The chemical problem at this site on ribosome-binding factor A was to cover two kinds of surface with one small binder: a helix bearing exposed leucine and isoleucine side chains, and a neighbouring patch of charged and polar groups. All the structures and effects on binding described here came from computational prediction, and none from the laboratory.

Target sequence: MANDIKLERAQSTILRELNLILQREFPDSEFVNSISVHEVRLTNDMSQAKVYYSSMDSEANLGDIEEELKEYAKEIRMLLASRVEMRSVPELKFEYDKSLENANKIEEILKEIK

Starting binder, a 75-residue helical minibinder: HNERERRRLLRIIDKAEEYAKEIPHEELRELFQALARRARRAQTPEAKRKFIRIFLKFFHALKPEAAAELRRELQ

Predicted starting complex, target first:
């Protein structure tokens, strides 16, 4: 119960700060600045975080995004560490969230039937 | 108190799934069902609320009264 509250708070904090980092700290990146983080899942010991993301550019190649995230992962984690008050900042594992592509498809269909 | 909020969000998701089943357009039905399933699988109330909001943003175009009802429950 108390541990669950602490985990939820940490997950929410990391979610917010990662979105700010990705949006603001990589203006010259080709793909990283188009990413939106939608959920963060921490392990119970807070050593690892799964970061569920989507791309705001529906035409972006997922492989290229994954490659760039892998290249920047260390820098993203270091920036996160400078922004959060945690004893140990988790390693980040980025995972593409395909379910958010559904929102884009809904919008397209709705435009067509109007 | 997280438990109360989680139960409230699950009730809203249940209703969203029921509304999605009734969408006549097959492709839209499947896409709304997928969004509702994502909301259910989200592990935090914050993430559940996010996916519910996405669902309702678009569902409003199909059933504005039902979307408004669920939006009120979300608040």
């Amino acid at each position: 119960m108390a541990n669950d509250i602490k985990l939820e708070r940490a997950q929410s904090t990391i979610l917010r700060e990662l979105n700010l980092i990705l949006q603001r700290e990589f203006p010259d990146s080709e793909f990283v600045n188009s990413i939106s983080v939608h959920e963060v899942r921490l392990t119970n010991d807070m050593s690892q975080a799964k970061v569920y993301y989507s791309s705001m550019d529906s035409e972006a190649n997922l492989g290229d995004i994954e490659e760039e995230l892998k290249e920047y992962a260390k820098e993203i984690r270091m920036l996160l560490a400078s922004r959060v008050e945690m004893r140990s900042v988790p390693e980040l594992k980025f995972e593409y969230d395909k379910s958010l592509e559904n929102a884009n498809k809904i919008e397209e269909i709705l435009k067509e039937i109007k | 108190h997280n438990e109360r909020e989680r139960r409230r969000l699950l009730r809203i998701i249940d209703k969203a799934e029921e509304y999605a089943k009734e969408i006549p357009h097959e492709e839209l039905r499947e896409l709304f069902q997928a969004l509702a399933r994502r909301a259910r699988r989200a592990q935090t109330p914050e993430a559940k609320r996010k996916f519910i909001r996405i669902f309702l943003k678009f569902f409003h175009a199909l059933k504005p009264e039902a979307a408004a009802e669920l939006r009120r429950e979300l608040q």

At the start, the binder's second and third helices lay against the target helix that carries I106, I109 and L110, and reached across to the target strand bearing H38, E39 and R41. The binder's first helix met target E8. Every swap was made in the binder, on the current lead.

Against the target, H25F, T44R and F58Y together made for a far worse predicted binder. Loop residues H25 and T44 had only grazed the target, while F58 in the third helix had rested on target A103, I106, E107 and L110. The mutant had no reliable pose, so the contacts could not explain the loss.

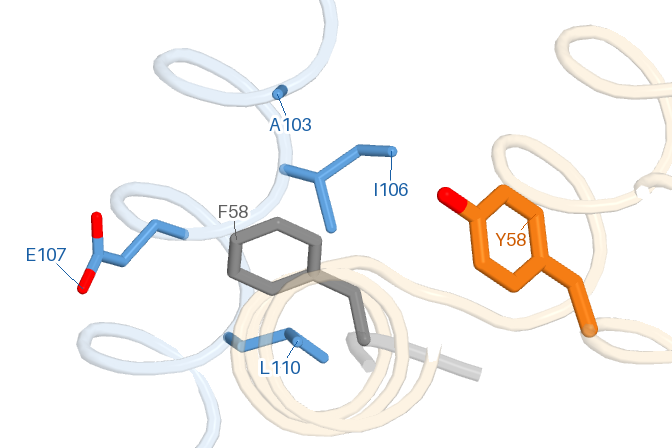
F58Y, laid onto the earlier design's pose, beside target A103, I106, E107 and L110, with the old side chain gray, the new one orange and target residues blue. Throughout, dashed lines are the polar contacts of just the one model drawn; the discussion ignores those that don't recur across predictions.

In the model, L31Q, K50F and I54T left the binder better at binding, and this mutant became the current lead. Q31 in the second helix kept the leucine's contacts with target N102, K105 and I106 and added a hydrogen bond to N102. In the third helix, F50 gave up the lysine's hydrogen bond to target H38 but lay against both H38 and L100, while position 54 stayed marginal. Burying target L100 under a ring was a plausible benefit, though no swap was isolated.

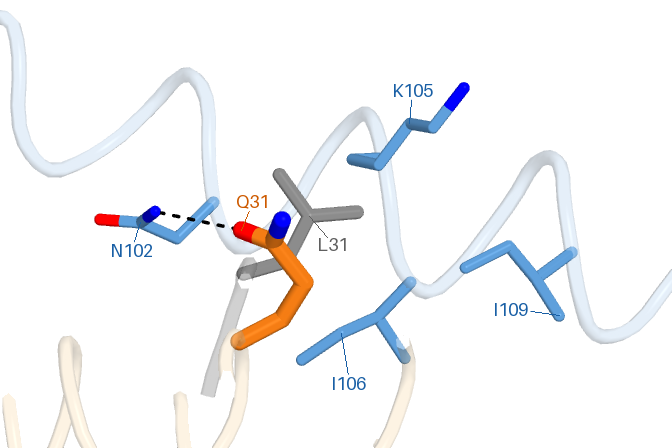
L31Q with target N102, K105, I106 and I109.

For R6K, R41M and A42N, the computed verdict was strongly destabilizing for binding. Binder R6 had formed a salt bridge with target E8, and binder R41 and A42, where the second helix turns into a loop, had only skimmed the target strand. No dependable pose emerged to show which swap did the damage.

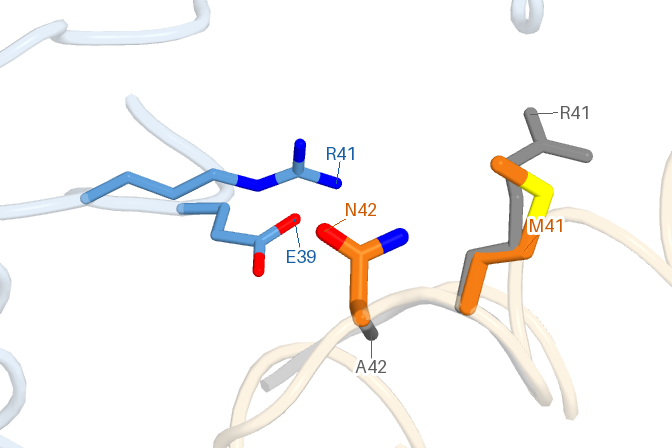
A42N and R41M, laid onto the earlier design's pose, near target E39 and R41.

With A47T introduced, the predicted affinity held about steady. The threonine, in the third helix, kept the alanine's contact with target E39 and added a hydrogen bond to the backbone of target H38. That bond may only have repaid the cost of taking a hydroxyl out of water, and the swap was not kept.

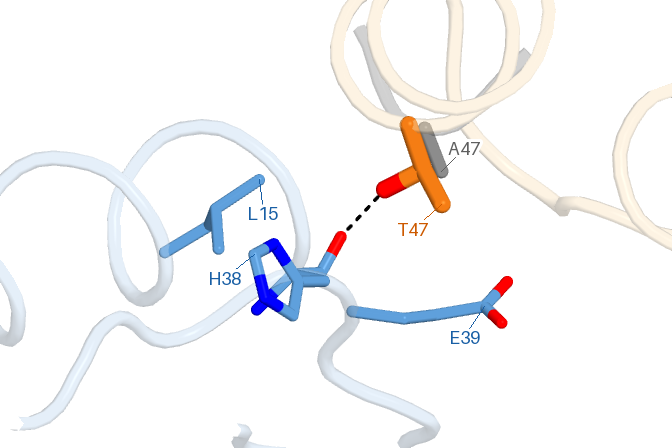
A47T with target L15, H38 and E39.

On the next prediction, A42S, A47G and F58Y made binding little different, and the lead stood. S42 hydrogen-bonded to target E39, G47 lost the alanine's contact with that residue, and Y58 covered the phenylalanine's site plus target L110. Gains and losses may have cancelled, but tyrosine at 58 appeared tolerable in this setting.

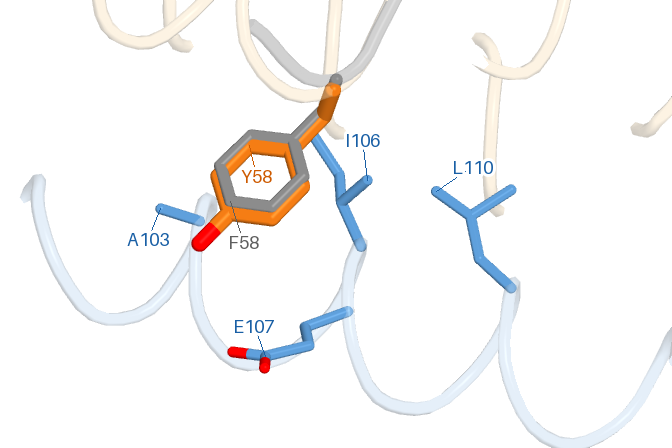
F58Y with target A103, I106, E107 and L110.

T44L was predicted to come out ahead of the current lead, and replaced it. In the loop before the third helix, threonine had merely brushed target E8, Q11, S12 and E39, whereas leucine settled against Q11. Its greater reach probably let it cover the methylene groups of the glutamine, which offer nonpolar surface despite the polar tip.

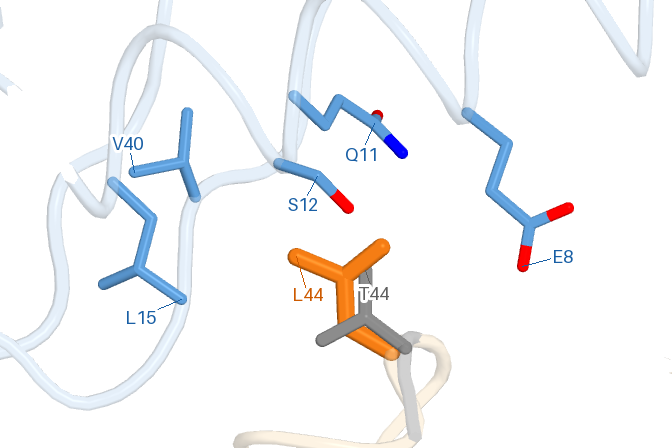
T44L with target E8, Q11, S12, L15 and V40.

R38K made for a far worse binder in the prediction. From the second helix, the arginine had formed salt bridges with target E39 and D97, despite sitting near the like charge of target R41. Lysine kept only the contact with target S99. Since the charge was unchanged, the site seemed to need the reach and broad hydrogen-bonding edge of the guanidinium group.

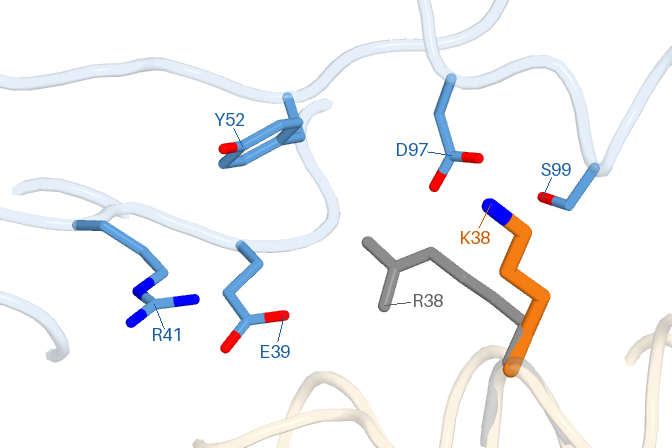
R38K with target E39, R41, Y52, D97 and S99.

Q43R, L44T and R53E appeared to leave the modelled binder worse at binding. In the loop, R43 kept the glutamine's backbone hydrogen bond to target E39 but brought a positive charge close to target R41. T44 surrendered the leucine's hold on target Q11, and position 53 had no lasting contact either way. Undoing T44L probably contributed, and repulsion may have added to the cost.

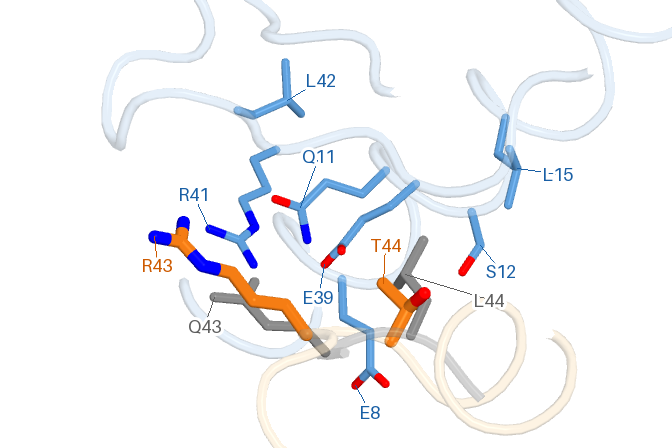
Q43R and L44T with target E8, Q11, S12, L15, E39, R41 and L42.

E27A was computed to be roughly neutral for binding and was not adopted. The glutamate, early in the second helix, had leaned on target I109, which alanine scarcely reached. That peripheral contact seemed to be worth little.

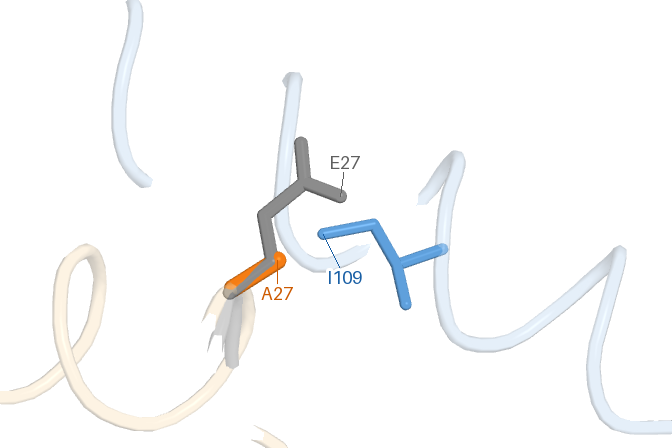
E27A with target I109.

With F32V, L44Y and T54L introduced, the predicted affinity fell sharply. V32 in the second helix still touched target I106, Y44 spread over target E8, Q11 and E39, and L54 reached target S99 and A103. Elsewhere, binder F50 came off target L100 and binder R38 off target S99. The redistributed bulk may have shifted the helices, but no single swap could be blamed.

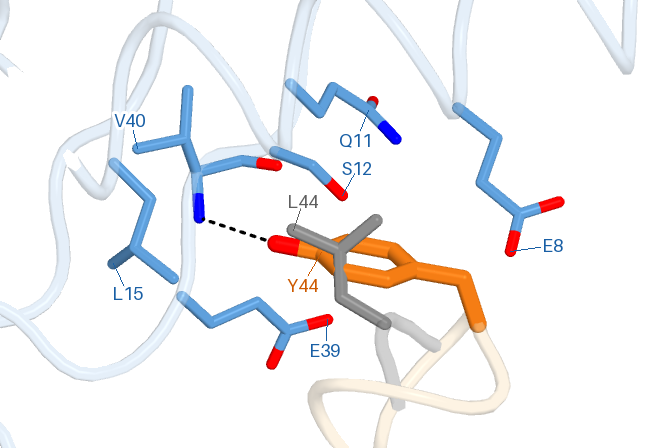
L44Y with target E8, Q11, S12, L15, E39 and V40.

R38I, P45A and F58Y were predicted to make binding much weaker. I38 touched target S99 but could not replace the salt bridges to target E39 and D97. A45 lost the proline's faint touch on target E8, while Y58 kept its packing and gained a hydrogen bond to target E107. Given the lysine result, losing the arginine was the likeliest cause.

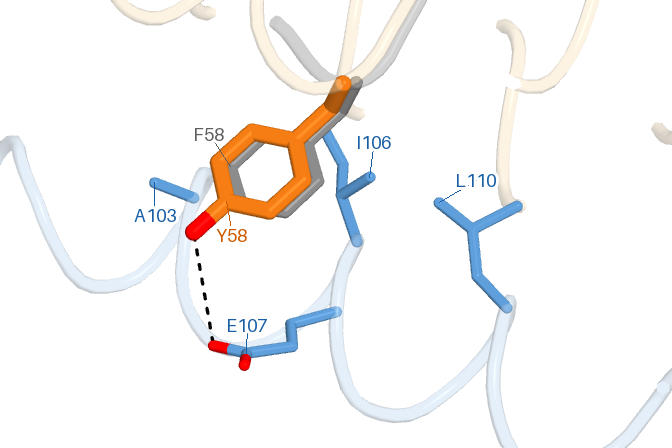
F58Y with target A103, I106, E107 and L110.

F32I came out far behind the current lead in the model. Phenylalanine had pressed on target I106, but isoleucine made no sustained contact, and nearby binder residues slipped off target N102 and K105. Hydrophobicity alone was apparently insufficient: a shorter, β-branched side chain probably could not fill the ring's space or brace its neighbours.

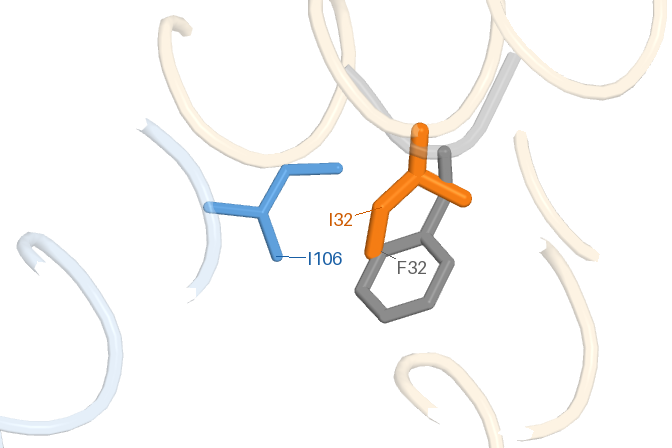
F32I with target I106.

P45R made for an essentially unchanged predicted binder and was left out. At the start of the third helix, the proline's slight contact with target E8 became a salt bridge. Binder R6 had already been paired with that glutamate, so another exposed ion pair may have offered little.

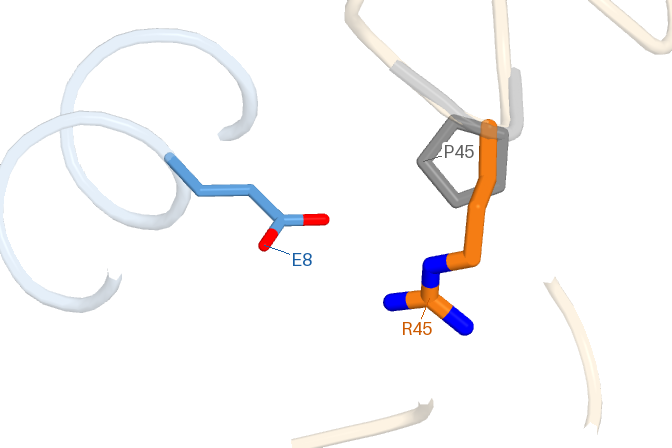
P45R with target E8.

In the model, R38Q, R41N and F50S left the binder far worse at binding. Q38 hydrogen-bonded to target N102 and the backbone of target S99, but the salt bridges were gone. N41 lost a backbone hydrogen bond to target R41, and S50 left target L100 and hardly reached target H38. The new polar contacts apparently could not offset these combined losses.

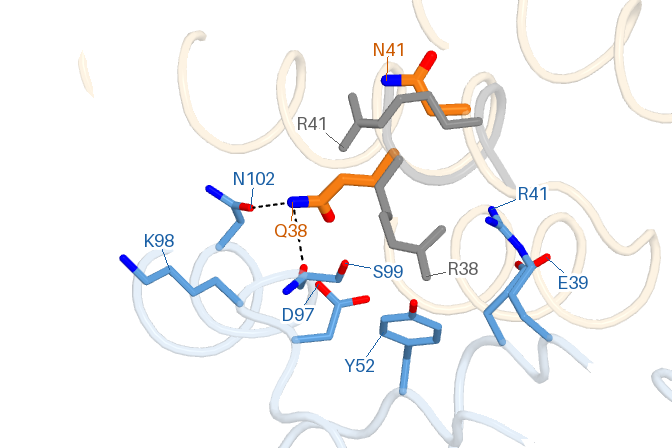
R38Q and R41N with target E39, R41, Y52, D97, K98, S99 and N102.

The computed verdict on R6K, Q31L and A47T was stabilizing for binding, and this mutant became the current lead. K6 preserved the salt bridge to target E8. L31 dropped the hydrogen bond to target N102 but kept the packing on N102, K105 and I106, and T47 bonded to the backbone of target H38. Binder Q43 exchanged its backbone bond to target E39 for a hydrogen bond to target Q11. A47T alone had been neutral on an earlier lead, and the gain could not be assigned. Since both L31Q and its reversal belonged to improved mutants, the glutamine's hydrogen bond looked dispensable.

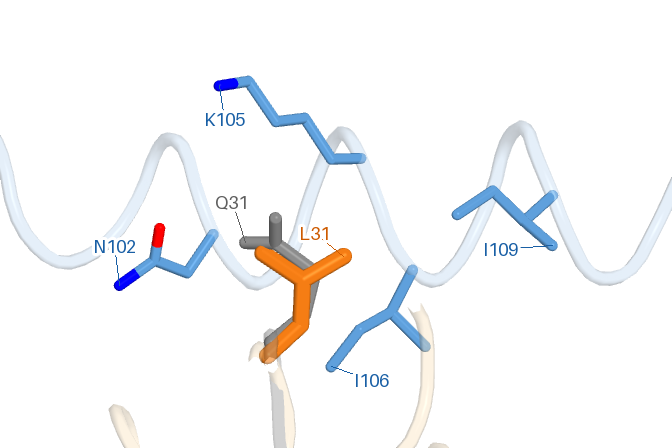
Q31L with target N102, K105, I106 and I109.

With F32H, A34K and F51V introduced, the modelled affinity dropped steeply. H32 kept only a glancing contact with target I106, although K34 reached target N102 more fully than alanine had. In the third helix, V51 lost the ring's packing on target H38 and L100. Removing both phenylalanines probably hollowed out the interface, though their shares could not be separated.

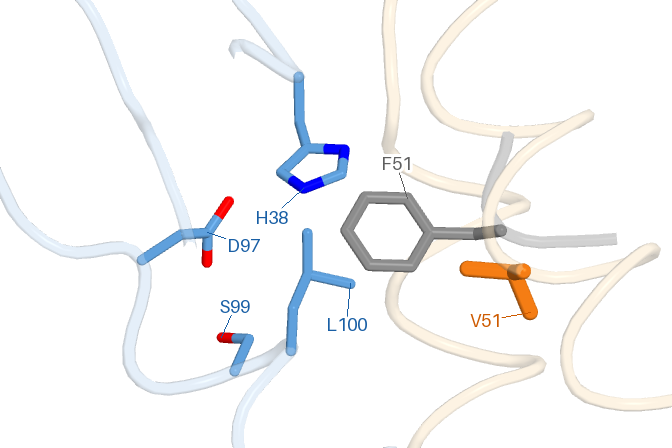
F51V with target H38, D97, S99 and L100.

On prediction, E46L made binding far weaker. The glutamate, near the start of the third helix, had hydrogen-bonded to target S12 while lying against target L15. Leucine kept the L15 contact and added target R16, but the S12 bond vanished, as did the bond from binder Q43 to target Q11. This spot seemed to need a polar anchor more than extra nonpolar contact.

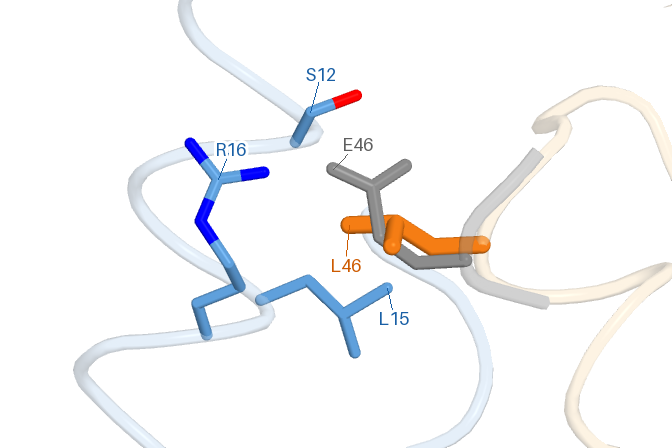
E46L with target S12, L15 and R16.

The best design overall carried R6K, T44L, A47T, K50F and I54T, with position 31 back to leucine. It was predicted to bind far better than the start, through a confidently modelled interface.

Final sequence: HNEREKRRLLRIIDKAEEYAKEIPHEELRELFQALARRARRAQLPETKRFFIRTFLKFFHALKPEAAAELRRELQ

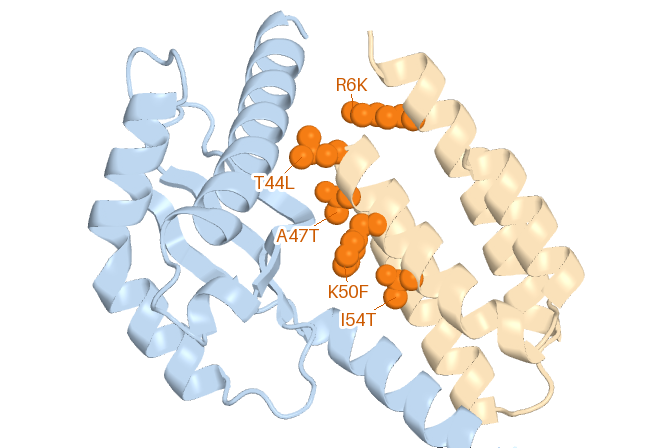
The final complex, with the target pale blue, the binder pale orange and side chains that differ from the start shown as orange spheres.

The predictions favored a binder with arginine at 38 to bridge target E39 and D97, phenylalanine at 32 against target I106, and glutamate at 46 to bond to target S12. Lysine, isoleucine and leucine, respectively, were each very costly there on their own. Leucine at 44, against target Q11, was the one swap that helped in isolation. With less direct support, the predictions also favored aromatic rings at binder positions 50 and 51 over target H38 and L100, leucines at 28, 31 and 35 and a ring at 58 along the target's I106 helix, and a positive residue at 6 facing target E8. Binder positions 27 and 45 had room to vary. The changes to avoid were shrinking the interface rings, trading the polar anchors for hydrophobic side chains and, more tentatively, adding positive charge at 43 beside target R41. An extra hydrogen bond or salt bridge did not by itself promise stronger predicted binding.